The starting design was a nanobody that sat against a STAS domain-containing protein, covering a target helix with its loops and framework while CDR3 reached along a neighbouring strand. The structures and binding effects described here are all computed estimates that would need experimental confirmation.

Target sequence: MPVPILKQGPILIATVQSALTDSDTERLRHDLMERVSRFRAQGIVVDVTAIDVMDSFAARSLQTIAHMTRLRGATTVIVGLQPEVAFSMVQLGLTFDDMKTALDLEEGVALLNKQLGLRKSTIGPDGGG

Starting nanobody: ELQLVESGGGLVQAGGSLTVSCAASGRTDGIIVSGWSRQAPGKERELVAGIPDTGIPFYADTVKGRFTISRDNAKNTLYLQMNSLKPEDTAMYYCAAQRNTDDQTFVPYWGQGTQVTVSG

Here is the predicted structure of the unmutated complex.
Amino acid sequence: MPVPILKQGPILIATVQSALTDSDTERLRHDLMERVSRFRAQGIVVDVTAIDVMDSFAARSLQTIAHMTRLRGATTVIVGLQPEVAFSMVQLGLTFDDMKTALDLEEGVALLNKQLGLRKSTIGPDGGG
Amino acid sequence: ELQLVESGGGLVQAGGSLTVSCAASGRTDGIIVSGWSRQAPGKERELVAGIPDTGIPFYADTVKGRFTISRDNAKNTLYLQMNSLKPEDTAMYYCAAQRNTDDQTFVPYWGQGTQVTVSG
């Protein structure tokens, strides 16, 4: 099943709903690359909250996606990494210079907005966001 | 910067017990998960046990029931109690931690390792 990709302004949001096969992962990479170019996206959130197991192919593929989309001018944030999955990625020896992590979708979008200068608002009594 | 130093490795007879320790120093803020991996000669590194910031530990199936991970937050020290040791537990044991930096970059840290050798 293809990974749903939504556009929210300059940010693309990919929601991984089940464990990715090798072909699903390659399709995701292709779809993200194509949409980064088409929409001139500046940020990508990959939400893996539904994933409790991630093998080495999927982890390396996410690293590759982040690197290649960075070359196209987009910053990638992975959200929803469960602690056991996060520790497994560390033990695989993967370097993550090209991607960031955040707790959930809301924080991931906020991180991208802040880092990219897309939207910066005061969170005061009258600001509302 | 975060530094991890293991200790407590050594030689132990099959069926015996051993505790290895990992002292964390420097920038200990921002650690979201820490734990132990091991590497036997000629094999890939494998997860042994981990403990996230929430304090709910997880274990590889091969060590469940025999190994216990714990953390002393006052001492910034991680422990792995290993009981009922088998020759196949022989490996270099590495302490590792995942730290989120201020800009939320995923940064792994590793110790130098402590050797555990199980004879018999």

Residues are numbered sequentially along each chain, not by an antibody scheme. On the helix, target Phe87 was surrounded by the binder's Val33, Leu47, Phe58 and Ala96, while target Val90 met binder Gln98, Pro108 and Trp110. At the strand, binder Gln104 paired its backbone with that of target Thr101, and binder Asp103 formed a salt bridge with target Lys100.

After G35H, the substitution in round 1, predicted affinity for the target was lower. Gly35 in the binder's CDR1 had only grazed target Phe87, and the histidine variant could not be placed reliably. An imidazole ring may have needed more room than this spot offered.

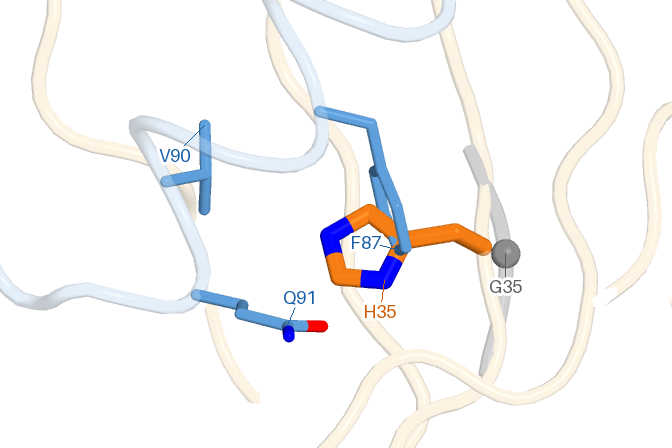
G35H laid onto the earlier pose, with the old residue in gray, the new one in orange and target Phe87, Val90 and Gln91 in blue. In every panel, a dashed line is a polar contact in that particular model; a bond that most other predictions lack is treated as absent in the text.

In round 2, P108Q left modelled affinity diminished versus the current lead, still the starting design. Binder Pro108 had rested against target Val90, and no dependable pose emerged with glutamine. A flexible, polar side chain plausibly lost both the nonpolar contact and proline's restraint on CDR3.

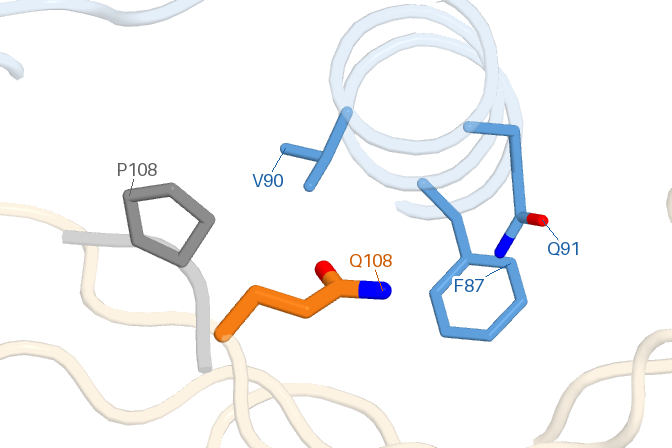
P108Q beside target Phe87, Val90 and Gln91.

Per the model, Q104P in round 3 probably lowered affinity. Binder Gln104 had touched target Leu111 as well as pairing with Thr101. The variant's placement was uncertain, but proline lacks a backbone NH and restricts the chain's geometry, which generally suits strand pairing poorly.

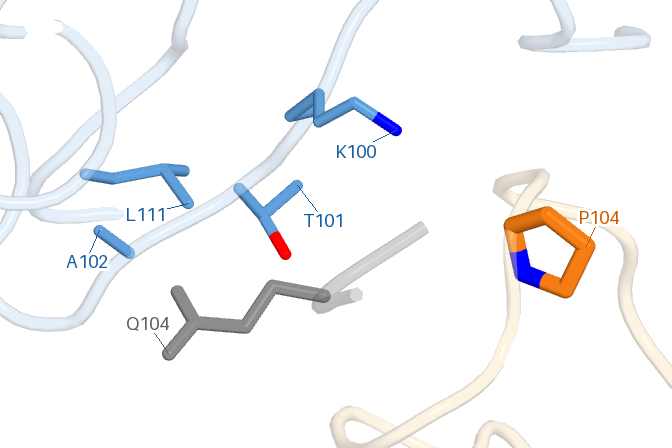
Q104P laid onto the earlier pose, near target Lys100, Thr101 and Leu111.

Round 4 brought A96F, a probable impairment of predicted binding. The methyl group of binder Ala96 had lain against target Phe87. With no reliable structure for the variant, a reasonable inference is that the added ring crowded the target's ring instead of stacking on it.

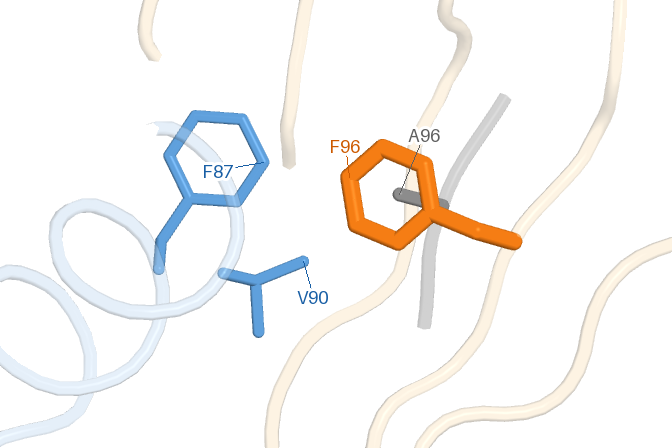
A96F with target Phe87 and Val90.

After F58W in round 5, computed affinity was lower. Phe58 in the binder's CDR2 had spanned target Pro83, Glu84 and Phe87. Tryptophan kept the aromatic character but gave no trustworthy pose, perhaps because its broader ring system fitted this stretch of helix less well.

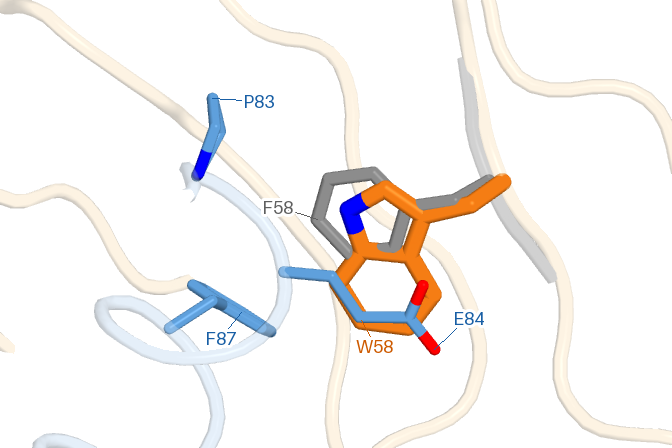
F58W overlaid on the earlier pose, against target Pro83, Glu84 and Phe87.

In round 6, G35S left predicted affinity below that of the current lead. The light touch of binder Gly35 on target Phe87 gave way to an uncertain arrangement. Since even serine fared poorly, as histidine had, the position seemed to need either the empty space or the backbone freedom of glycine.

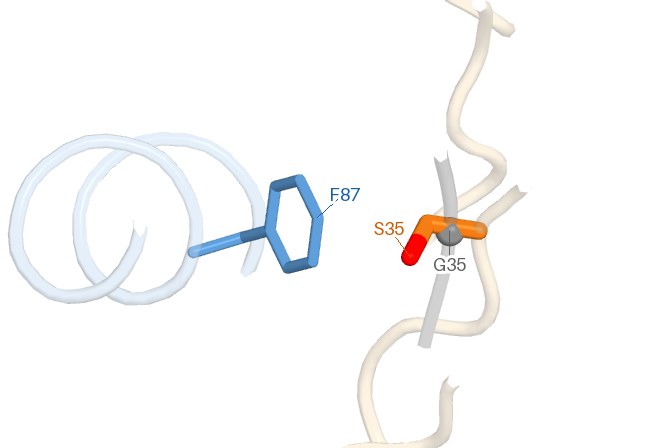
G35S next to target Phe87.

According to the model, Q104N in round 7 probably boosted affinity, and the variant became the current lead. Binder Asn104 kept the backbone hydrogen bond to target Thr101 and the contact with Leu111, so the contacts alone did not explain the gain. An amide shorter by one methylene may have done the same job with less flexibility to lose.

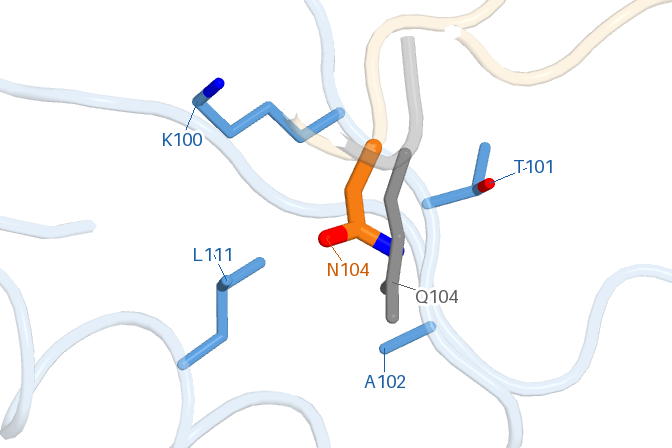
Q104N alongside target Lys100, Thr101, Ala102 and Leu111.

Round 8 introduced N104S, computed as a probable impairment. Binder Ser104 still paired with target Thr101 but no longer reached Leu111. A hydrogen bond from binder Ser37 to target Gln91 reappeared, apparently without making up for the lost packing, and asparagine stayed.

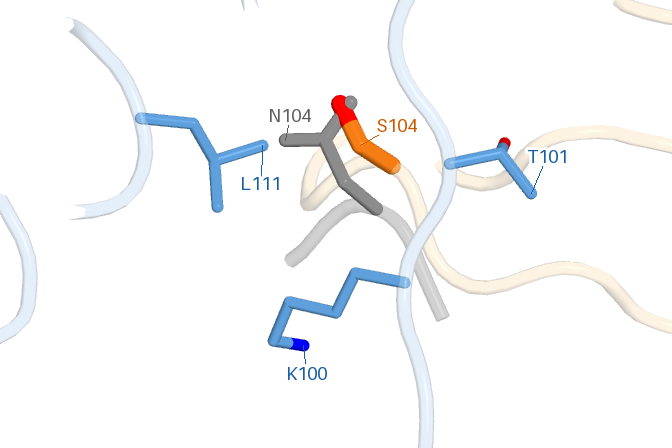
N104S with target Lys100, Thr101 and Leu111.

After P52K in round 9, predicted affinity was far lower. Pro52 in the binder's CDR2 had sat against target Pro83, a compact meeting of nonpolar rings. The lysine variant had no well-defined pose, and a long, charged chain was presumably a poor replacement there.

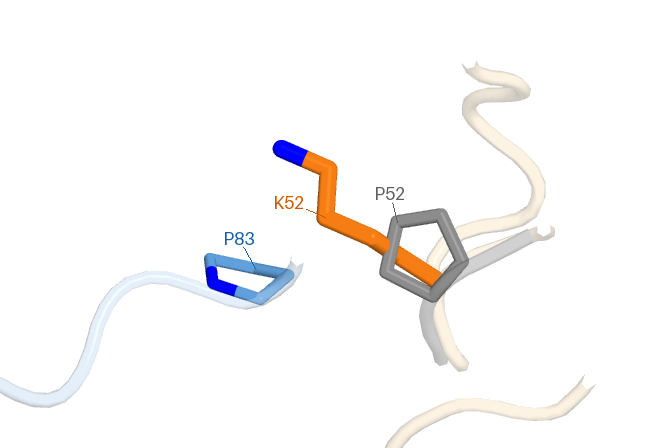
P52K laid onto the earlier pose beside target Pro83.

In round 10, P108Y left modelled affinity greatly diminished versus the current lead. Binder Pro108 had covered target Val90, whereas the tyrosine variant could not be positioned with confidence. Together with the glutamine result, this suggested that the site depended on proline's compact shape or its hold on the backbone.

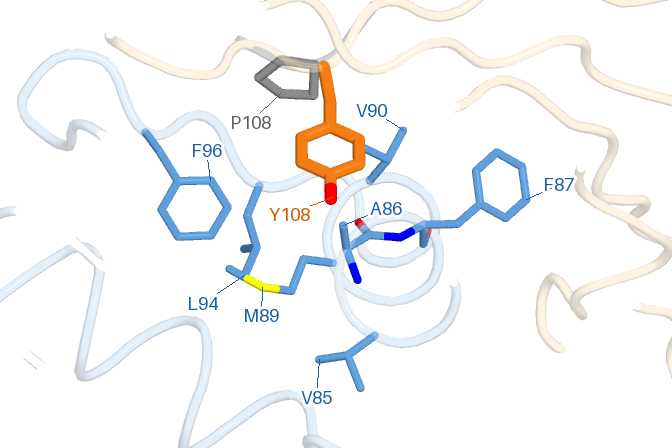
P108Y overlaid on the earlier pose, among target Phe87, Met89, Val90, Leu94 and Phe96.

Per the model, P52Q in round 11 probably lowered affinity by a wide margin. No convincing pose replaced the one in which binder Pro52 met target Pro83. Glutamine is neutral, so lysine's charge was unlikely to be the whole problem, and loss of the proline ring was the simpler explanation for both.

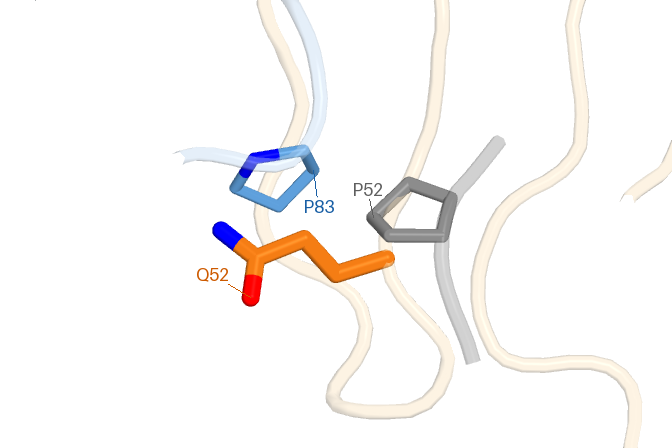
P52Q facing target Pro83.

Round 12 tested N104D, a probable and severe impairment of predicted binding. Binder Asn104 had bonded to the backbone of target Thr101 and leaned on Leu111, but the aspartate variant's contacts could not be established. The two side chains are nearly the same shape, which pointed to the cost of placing a charge beside a nonpolar leucine.

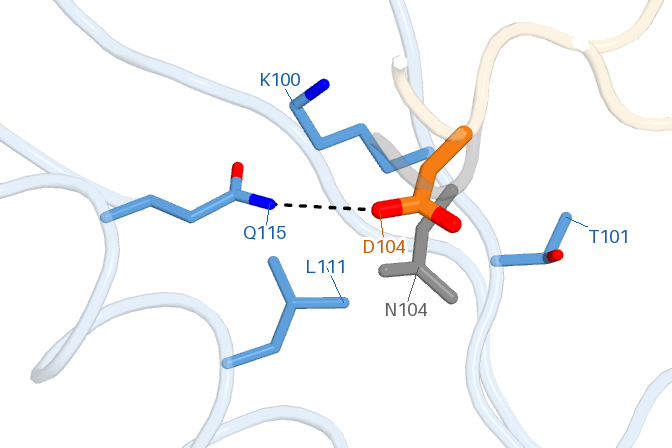
N104D near target Lys100, Thr101, Leu111 and Gln115.

After V33Y in round 13, computed affinity was much lower. Val33 in the binder's CDR1 had helped enclose target Phe87, and tyrosine yielded no reliable complex. As at binder position 96, a large ring probably overfilled a space suited to a small aliphatic group.

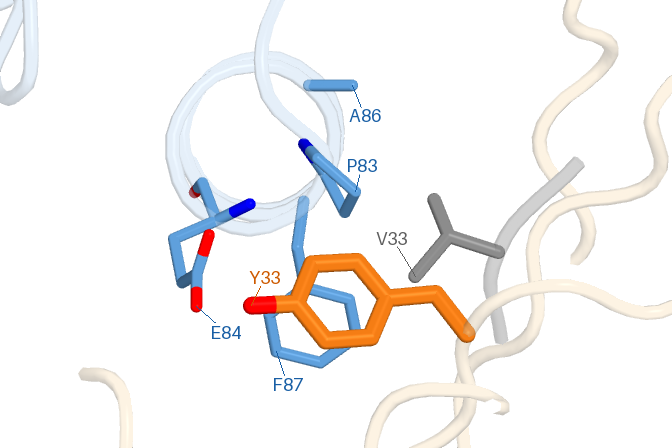
V33Y with target Pro83, Glu84, Ala86 and Phe87.

In round 14, F58N left predicted affinity far below that of the current lead. Binder Phe58 had offered a flat face to target Pro83, Glu84 and Phe87, which a small polar amide was unlikely to reproduce, although the new pose was unresolved. With tryptophan also disfavored, both size and nonpolar character appeared to matter.

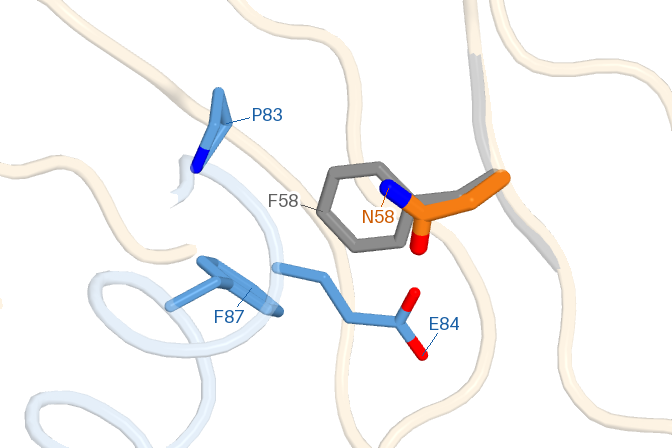
F58N laid onto the earlier pose, by target Pro83, Glu84 and Phe87.

The model indicated that F106L in round 15 probably boosted affinity, and it joined Q104N in the current lead. In the preceding lead, binder Phe106 had contacted target Leu81, Val90, Phe96 and Thr101 and made a backbone hydrogen bond with Met99. Leu106 kept only the contact with Thr101. Elsewhere, however, binder Val33 gained packing against target Pro83 and Ala86, and binder Gln98 formed a hydrogen bond to the backbone of Ala86. The smaller side chain may have let the nanobody settle better onto the helix, so that a local loss accompanied a better overall fit.

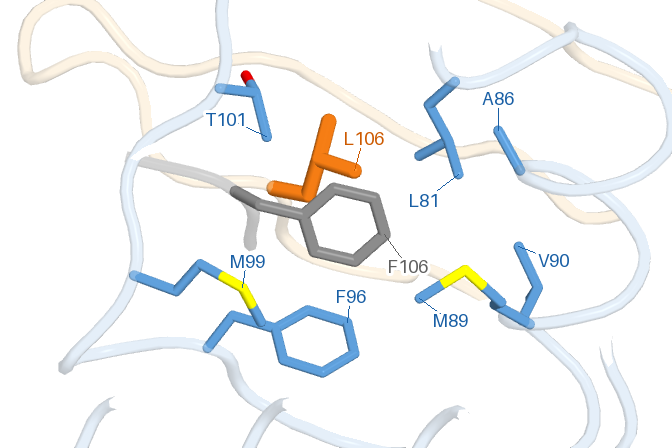
F106L amid target Leu81, Val90, Phe96, Met99 and Thr101.

Round 16 brought Q98I, a probable improvement in modelled binding, and it too was carried forward. Binder Ile98 gave up glutamine's hydrogen bond to target Ala86 but still lay against Ala86 and Val90, and binder Leu106 now reached target Phe96. The binder also lost the contacts of its Val33 with target Ala86 and its Phe58 with target Pro83, along with the hydrogen bond from its Asn100 to target Thr101. A branched hydrocarbon plausibly suited this nonpolar patch better than an amide, which must shed water to be buried.

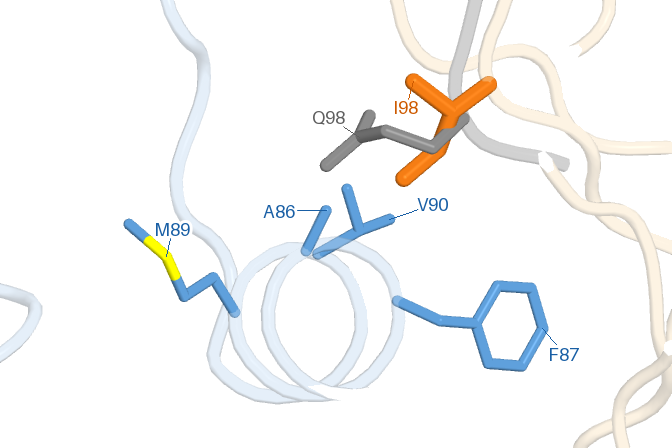
Q98I against target Ala86, Phe87, Met89 and Val90.

After N104G in round 17, predicted affinity was lower, and the current lead was kept. Binder Gly104 preserved the pairing with target Thr101 and added a backbone hydrogen bond to it, but lost asparagine's packing against target Lys100 and Leu111. As with serine, backbone bonding seemed unable to compensate for missing side-chain contact.

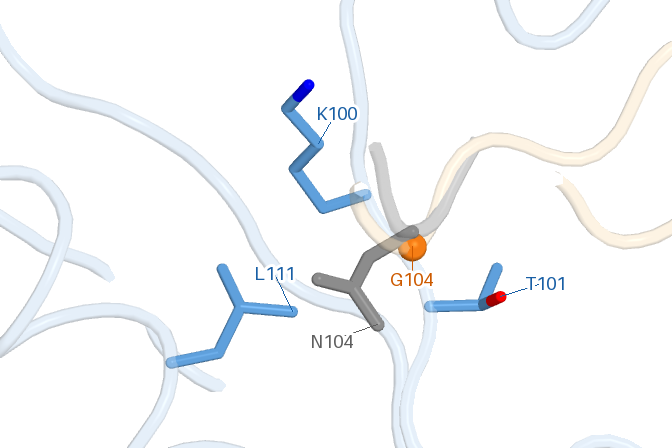
N104G beside target Lys100, Thr101 and Leu111.

The best design in the series was Q104N+F106L+Q98I, which was predicted to bind far better than the start and had a confidently modelled interface.

Its sequence: ELQLVESGGGLVQAGGSLTVSCAASGRTDGIIVSGWSRQAPGKERELVAGIPDTGIPFYADTVKGRFTISRDNAKNTLYLQMNSLKPEDTAMYYCAAIRNTDDNTLVPYWGQGTQVTVSG

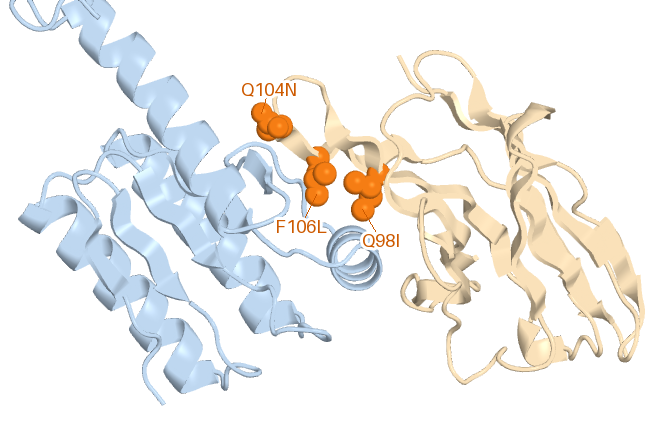
The whole final complex, with the target in pale blue, the binder in pale orange and the side chains of Q104N+F106L+Q98I as orange spheres.

The predictions favored a binder that fitted closely, with mostly nonpolar groups, around the target's Phe87 and Val90. Binder Val33, Leu47, Phe58 and Ala96 enclosed the former, with Gly35 best left without a side chain, while Ile98, Pro108 and Trp110 covered the latter. Binder Pro52 met target Pro83, and binder Ser37 hydrogen-bonded to target Gln91. Along the strand, the preferred CDR3 had leucine over phenylalanine at 106 and a short neutral amide at 104, able to pair with target Thr101 while touching Lys100 and Leu111. Binder Asp103 supplied a salt bridge to target Lys100, though it, like Ser37, Leu47 and Trp110, was never varied. On the binder, the predictions argued against added bulk at 33, 35 and 96, against replacing Phe58 or the prolines at 52 and 108, and against proline, a negative charge or a very small residue at 104.